# Varying a helical minibinder against a Sulfolobaceae PIN domain protein

The target was a PIN domain-containing protein from the archaeal family Sulfolobaceae, and the sequence used may be just one domain of it.

Target sequence: MSDSHYVDTNVILSLVEEDSNYEKAIRIRGIRNLVTGEITVLELNSFYSRKLKDEIKAKAATIYSLKFSNVRVAEVDWNRLLRKSEELSLRLQLKTLDILQIASATLIGVSQFLTFDKDILSKEELVKKYTGMEVNDLSK

The starting design, a minibinder of 64 residues: NRRERLLELLKAAEEALEELEEIIREERREGGNSPKARKEVAKLQRVAGVLQEHIRELKAALAQ

Computed backbone of the complex, before any changes:
Amino acid sequence: MSDSHYVDTNVILSLVEEDSNYEKAIRIRGIRNLVTGEITVLELNSFYSRKLKDEIKAKAATIYSLKFSNVRVAEVDWNRLLRKSEELSLRLQLKTLDILQIASATLIGVSQFLTFDKDILSKEELVKKYTGMEVNDLSK
Amino acid sequence: NRRERLLELLKAAEEALEELEEIIREERREGGNSPKARKEVAKLQRVAGVLQEHIRELKAALAQ
Repeated sequence: MSDSHYVDTNVILSLVEEDSNYEKAIRIRGIRNLVTGEITVLELNSFYSRKLKDEIKAKAATIYSLKFSNVRVAEVDWNRLLRKSEELSLRLQLKTLDILQIASATLIGVSQFLTFDKDILSKEELVKKYTGMEVNDLSK
Repeated sequence: NRRERLLELLKAAEEALEELEEIIREERREGGNSPKARKEVAKLQRVAGVLQEHIRELKAALAQ
């Protein structure tokens, strides 16, 4: 668990969609123990339901995206998630969904937070200070 | 390359279908024959149908 890497929604989508971050996203293929949170399922459902305008196809796409990326979903207690998110929201200077992702990763107990989000990357020192996680854009 | 990517997509689709079939089995166990359980199972079976069609498309593409 401590060697698990938390995968933000945008990394999964870059891998599936082959967008401009695809060459970085493919590097997760070399990482064992990829994990994400229930917030990612919500974000994927939202993305696919808006794109496909079909509930059934959106659910299929979400499940498929997680299997294609080889990312497992770890469950956390939602009351603890909201409490941690409230704490971090005063400290990280990030938007609500980013706070929820970081809080989820913190409660799961990972050391690496994988993301292409420029706002999260710009706050990597605050994330490290308050959660101990390294923010990693897969550039290396 | 194209063939390697198609094989990865096929593997992922087959694994997704397998997981979904387990979810359907669990929903039937927990909900029995209630109207709510039947409605949820029917929705999940339609999701499975989308994955099955996608698997057929991937296999056809690999056969070209």

The site lay mainly along a helical stretch of the target, where Ile56, Ala60, Ile63, Tyr64 and Phe68 offered a largely nonpolar surface. Charged target residues accompanied them: Glu55, Lys59 and Lys67 in the same stretch, Arg29 in another helix and Glu18 in a loop. The binder faced this site with two helices.

All structures and outcomes here were computed, so statements about binding describe how good an interface was predicted to be, with no experiment behind them. Each round edited the best design so far, called the parent, and was judged against it.

Round 1. Changing valine 50 to leucine, in the binder's second helix, made computed binding go down. Val50 had rested against the target's Ala60, whereas the variant could not be placed on the target with confidence. Leucine reaches farther than valine, so it may have crowded a spot where the helices met closely. The edit was dropped.

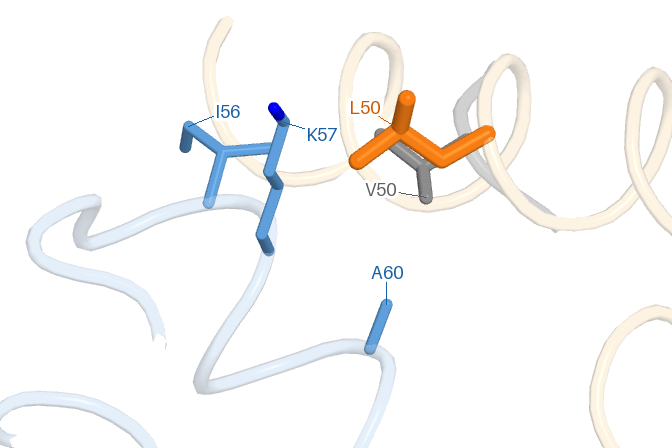
Valine 50 to leucine, with the old side chain in gray, the new one in orange, and target residues Ile56, Lys57 and Ala60 in blue. In every panel, a dashed line is a polar contact in that particular model; the text counts only contacts that most of the models share.

Round 2. With alanine 16 to aspartate, in the first helix, the modelled interface deteriorated sharply. Ala16 had sat against the target's Ile63 and Lys67, and no reliable arrangement emerged for the variant. Although aspartate can pair with lysine, stripping water from a charged group beside an isoleucine probably cost more than such a pair could repay.

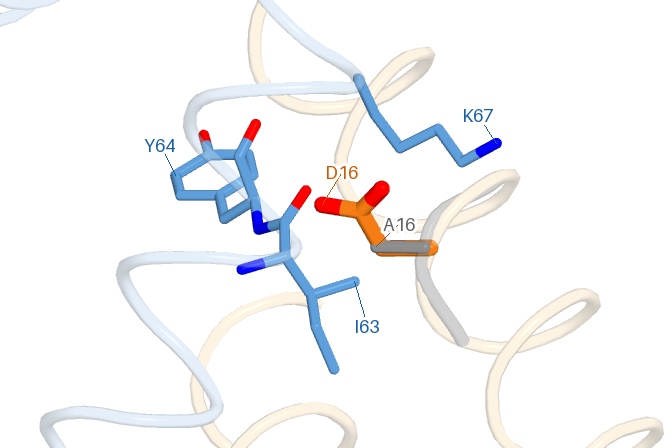
Alanine 16 to aspartate, overlaid on the parent's pose, near target residues Ile63, Tyr64 and Lys67.

Round 3. Editing glutamate 8 to leucine, in the first helix, left computed binding about the same. Both side chains only grazed the target's Arg29 and Phe68. A nonpolar group helps mainly when it is buried, and this position apparently offered little burial. The parent was retained.

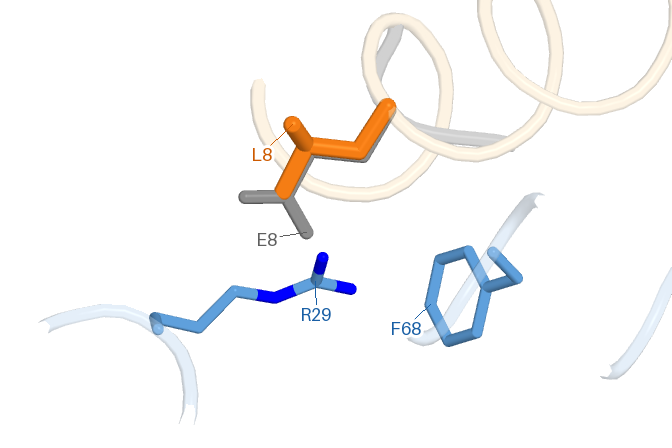
Glutamate 8 to leucine beside the target's Arg29 and Phe68.

Round 4. The first-helix edit alanine 12 to tyrosine made little difference to the modelled interaction and was not kept. Ala12 had touched the target's Tyr64, Lys67 and Phe68; the tyrosine kept the latter two and traded Tyr64 for Arg29. Elsewhere, binder Glu8 settled against target Phe68, while binder His54 lost its hydrogen bond to target Tyr64. The gains and losses may have cancelled.

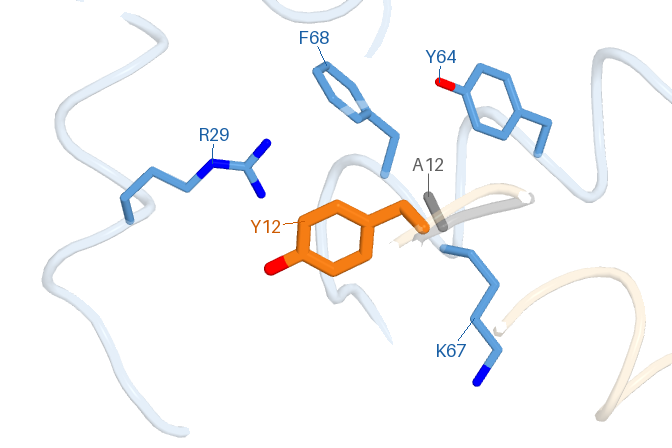
Alanine 12 to tyrosine among target residues Arg29, Tyr64, Lys67 and Phe68.

Round 5. Changing leucine 51 to histidine, in the second helix, made the modelled interaction much stronger. Both residues lay against the target's Ala60. Binder Leu20 gained contact with target Ile63, but binder Ala16 and Lys43 parted from target Lys67 and Ile56, respectively, and binder His54 lost its hydrogen bond to target Tyr64. These contacts do not explain so large a gain, though the flat, more polar ring may have let the helices seat differently. This variant became the parent.

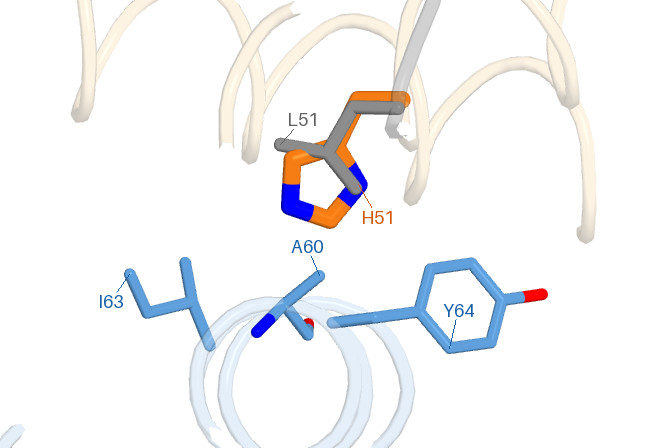
Leucine 51 to histidine with the target's Ala60, Ile63 and Tyr64.

Round 6. Computed binding went down steeply with histidine 54 to methionine, in the second helix. His54 had leaned on the target's Tyr64, and the variant had no dependable placement. In this parent, contact between the two rings may have helped to position the binder in a way that a flexible chain could not. His54 stayed.

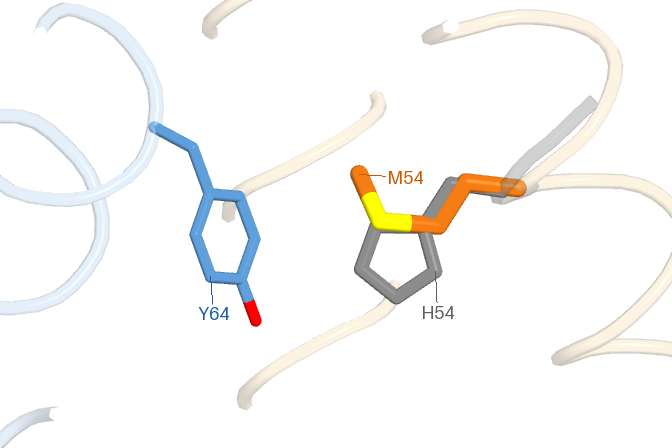
Histidine 54 to methionine, superimposed on the parent's pose, next to target Tyr64.

Round 7. The variant carrying leucine 20 to phenylalanine, in the first helix, was expected to be a much weaker binder. The ring kept leucine's contact with target Ile63 and also reached Lys59, while binder Arg5 and Lys43 gained contacts with target Glu18 and Ile56, respectively. Added contacts therefore did not guarantee a better design. They leave the loss unexplained, although the rigid ring may have fitted awkwardly.

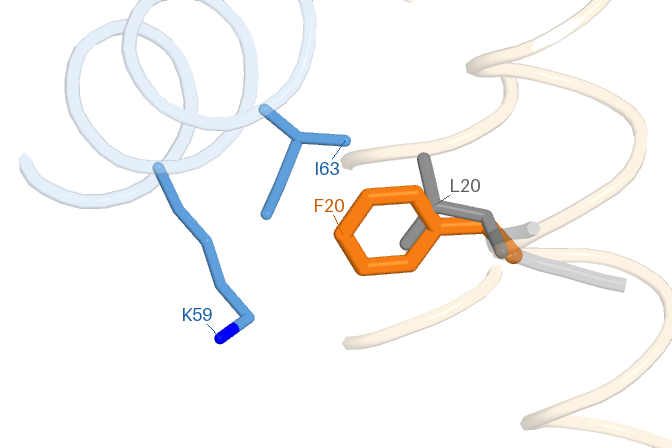
Leucine 20 to phenylalanine near target residues Lys59 and Ile63.

Round 8. After the edit arginine 46 to tyrosine, in the second helix, the modelled interface deteriorated badly. Arg46 had lain against the target's Ile56, and the variant's position on the target was uncertain. Arginine can lay its flexible carbon chain on a nonpolar neighbour while keeping its charge in water, which tyrosine perhaps could not imitate. The parent was unchanged.

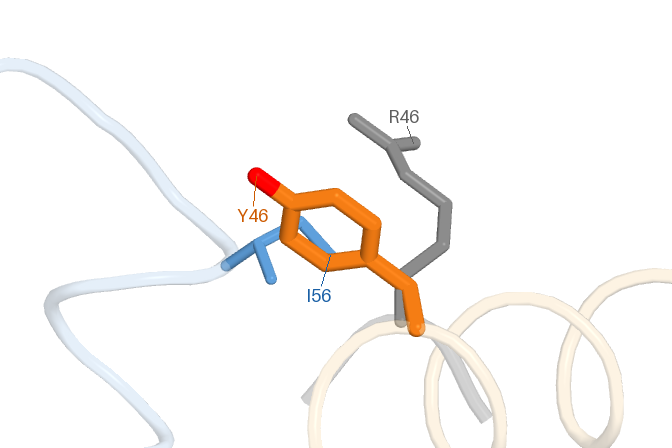
Arginine 46 to tyrosine beside the target's Ile56.

Round 9. Two first-helix edits, leucine 20 to threonine and isoleucine 23 to methionine, together sent computed binding up substantially. Thr20 only brushed the target's Ile63, where Leu20 had pressed against it, but Met23 reached that residue from a position that had made no steady contact. Binder Ala16, Glu19 and Lys43 also gained contacts with target Tyr64, Ile63 and Ile56, respectively. Covering Ile63 from a turn farther along may have allowed a better fit, but neither edit could be credited alone. Both were carried forward.

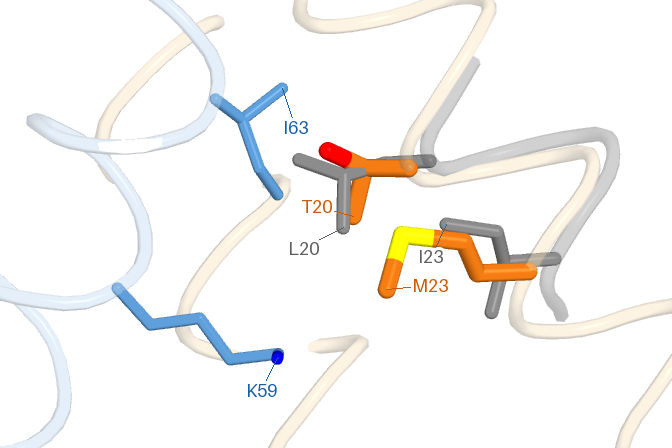
Leucine 20 to threonine and isoleucine 23 to methionine, with target Lys59 and Ile63.

Round 10. With leucine 9 to lysine, in the first helix, the modelled interface improved. Lys9 lay against the target's Phe68 as leucine had, and binder Glu8 lost its contact with that ring. The contacts gave no clear reason for the gain. Possibly lysine's carbon chain preserved the packing while its charged tip suited a partly exposed spot near target Glu18. Lys9 joined the parent.

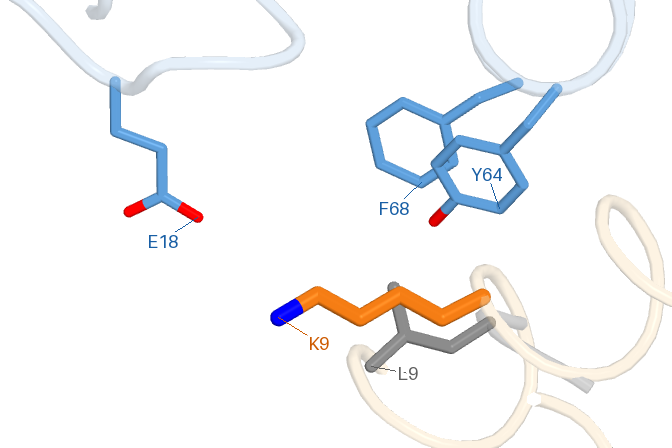
Leucine 9 to lysine near the target's Glu18, Tyr64 and Phe68.

Round 11. Combining alanine 12 to phenylalanine in the first helix with arginine 46 to valine in the second made the modelled interaction weaker. Phe12 kept the target's Lys67 and Phe68 but lost Tyr64, and Val46 still touched target Ile56. New contacts elsewhere, including a salt bridge from binder Lys9 to target Glu18, did not compensate. Either edit could have been responsible, and neither was kept.

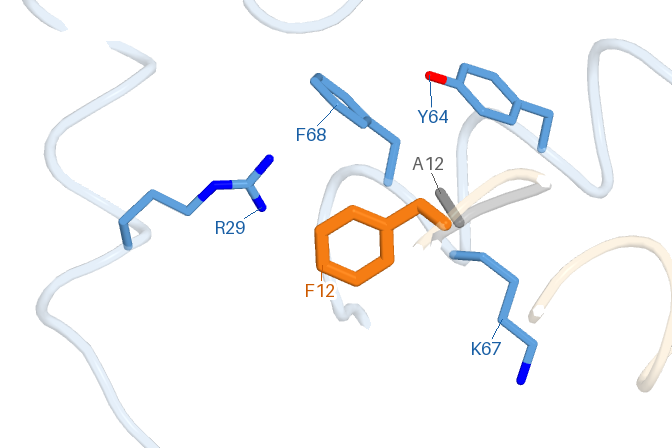
Alanine 12 to phenylalanine among target residues Arg29, Tyr64, Lys67 and Phe68.

Round 12. Computed binding went far down with alanine 16 to arginine and histidine 54 to isoleucine, one edit in each helix. In the parent, Ala16 touched the target's Ile63 and Tyr64, and His54 also met Tyr64. The variant could not be positioned reliably. Poor tolerance of a larger, charged residue at position 16 would agree with round 2, but the isoleucine may have contributed too.

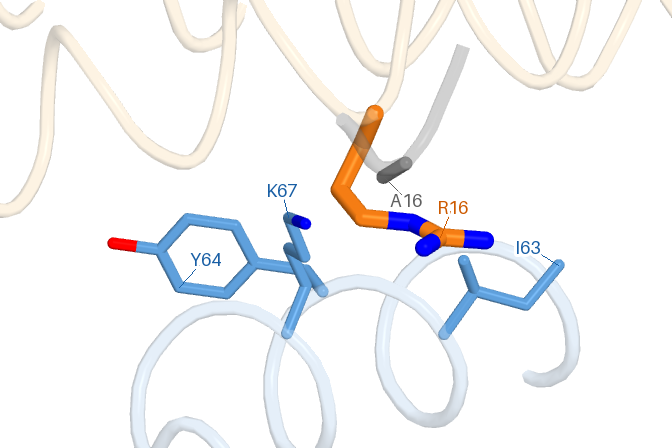
Alanine 16 to arginine with the target's Ile63, Tyr64 and Lys67.

Round 13. Editing lysine 9 to tyrosine, in the first helix, gave what was expected to be a weaker binder. Tyr9 stayed against target Phe68 and formed a hydrogen bond to target Glu18, while binder Ala12 lost contact with target Lys67. Lysine had now outperformed both leucine and tyrosine here, suggesting that its charge or flexibility mattered, and it was retained.

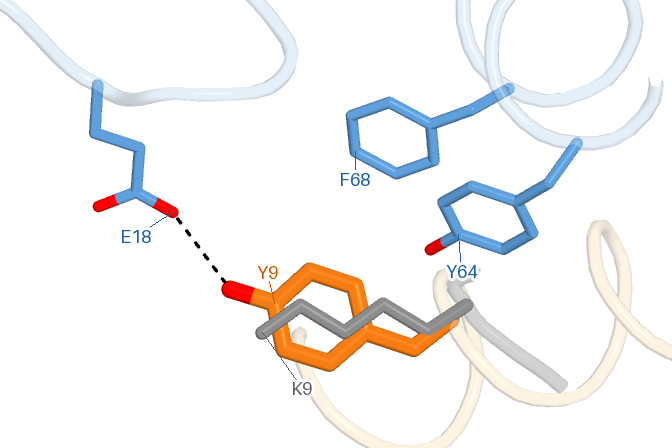
Lysine 9 to tyrosine beside target residues Glu18, Tyr64 and Phe68.

Round 14. The first-helix pair alanine 16 to isoleucine and glutamate 19 to glutamine made the modelled interface deteriorate greatly. Ile16 kept target Ile63 but exchanged Tyr64 for Lys67. Glu19 had touched target Ile63 and formed a salt bridge with Lys67, whereas Gln19 made no lasting contact. Binder Ala12, Ala13 and Met23 also lost contacts, although binder Lys9 and Glu15 gained salt bridges to target Glu18 and Lys67, respectively. The branched isoleucine may have displaced the helix, but this round alone could not separate the edits. Both were dropped.

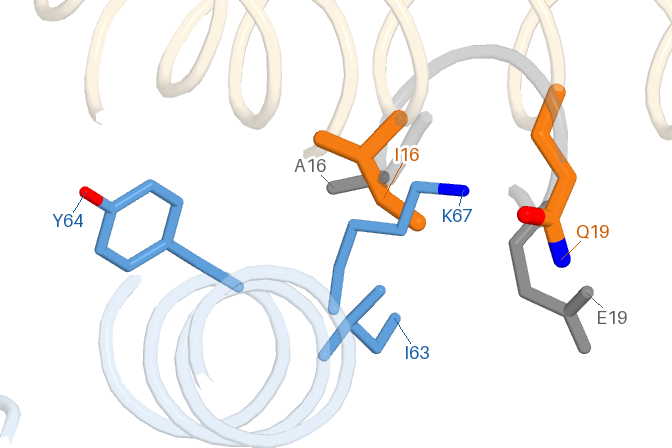
Alanine 16 to isoleucine and glutamate 19 to glutamine, with target Ile63, Tyr64 and Lys67.

Round 15. Computed binding held roughly steady with glutamate 8 to arginine, in the first helix. In this parent Glu8 formed a salt bridge with the target's Arg29, and the edit put two positive charges close together instead. That the reversal mattered so little suggested an exposed pair, screened by water. Glu8 remained.

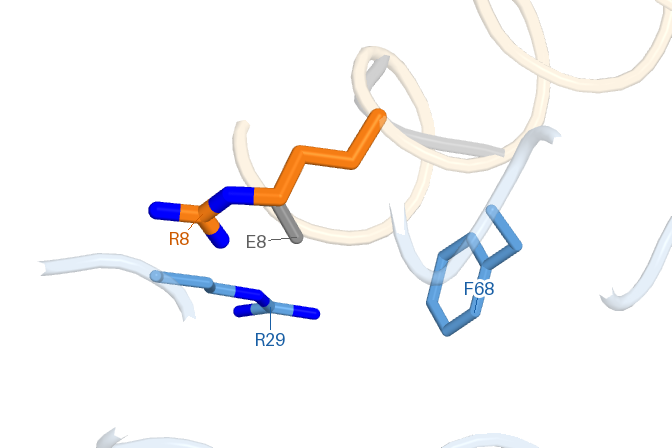
Glutamate 8 to arginine near the target's Arg29 and Phe68.

Round 16. Changing lysine 43 to phenylalanine, in the second helix, left the modelled interaction essentially unchanged. Lys43 had formed a salt bridge with target Glu55 and touched Ile56. The ring instead lay against target Glu55, Ile56 and Lys59, while binder Leu44 lost its contact with Lys59. New packing seemed to offset the lost charge pair, and the parent was kept.

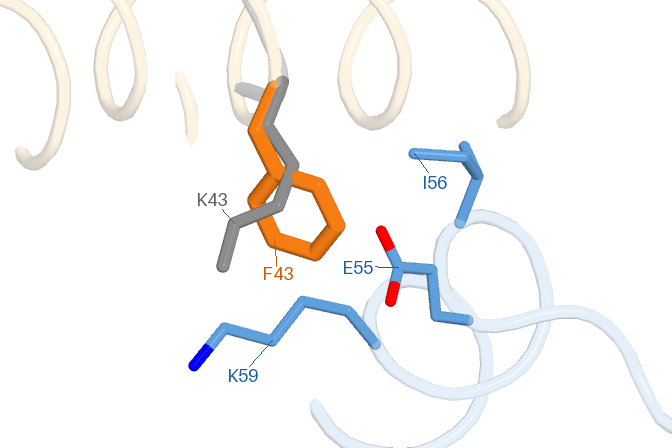
Lysine 43 to phenylalanine among target residues Glu55, Ile56 and Lys59.

Round 17. On its own, glutamate 19 to glutamine had little effect on the modelled interface and was not adopted. Gln19 gave up the salt bridge but still rested against the target's Ile63 and Lys67. The charge thus appeared dispensable, which pointed to Ile16, alone or in combination with Gln19, as the likely cause of the loss in round 14.

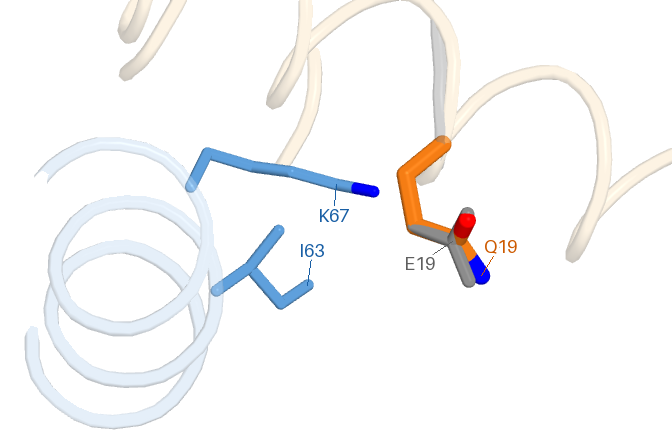
Glutamate 19 to glutamine beside the target's Ile63 and Lys67.

Round 18. Made in the current parent, histidine 54 to methionine left computed binding about level and was not carried forward. Met54 took over the contact with target Tyr64, and binder His51 gained a hydrogen bond to the backbone of target Ala60 and a contact with Ile63. The same edit had been very costly in round 6, so the intervening edits at positions 9, 20 and 23 may have made the interface less dependent on His54.

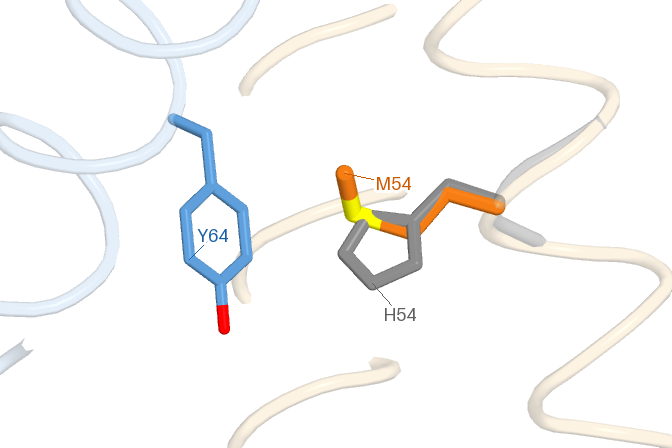
Histidine 54 to methionine next to the target's Tyr64.

The best design overall came from round 10 and carried leucine 9 to lysine, leucine 20 to threonine, isoleucine 23 to methionine and leucine 51 to histidine. Its interface was predicted with confidence, and it was expected to be a much stronger binder than the starting design.

Final sequence: NRRERLLEKLKAAEEALEETEEMIREERREGGNSPKARKEVAKLQRVAGVHQEHIRELKAALAQ

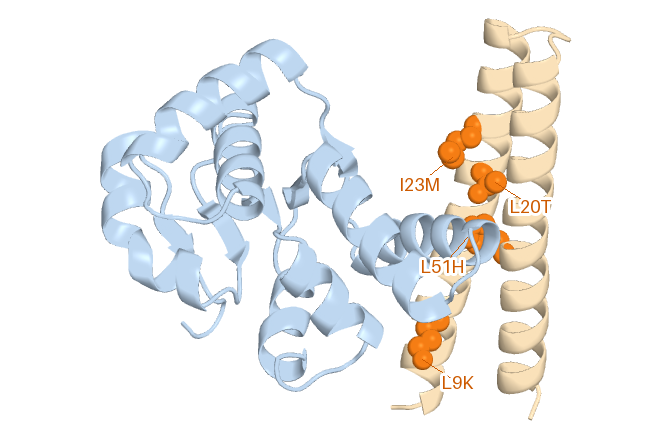
The whole final complex, with the target in pale blue, the binder in pale orange and the side chains that differ from the start as orange spheres.

The predictions favored a binder that covered the target's nonpolar surface from Ile56 to Phe68 without crowding it. On the binder's first helix, that meant small residues at positions 12, 13 and 16 around target Tyr64, lysine at 9 against target Phe68, and threonine at 20 paired with methionine at 23 near target Ile63. On the second helix, histidine at 51 was strongly preferred to leucine over target Ala60, with compact valines at 47 and 50 alongside it and Arg46 against target Ile56. Histidine was the safer choice at 54, since methionine was tolerated in only one of two parents.

The predictions argued against bulk or charge at binder position 16, aromatic rings at 9, 20 and 46, and leucine at 50, while a ring at 12 brought no benefit. The salt bridges made by binder positions 8, 19 and 43 could each be given up with little computed change, suggesting that fit along the target helix mattered more than any one of those charge pairs.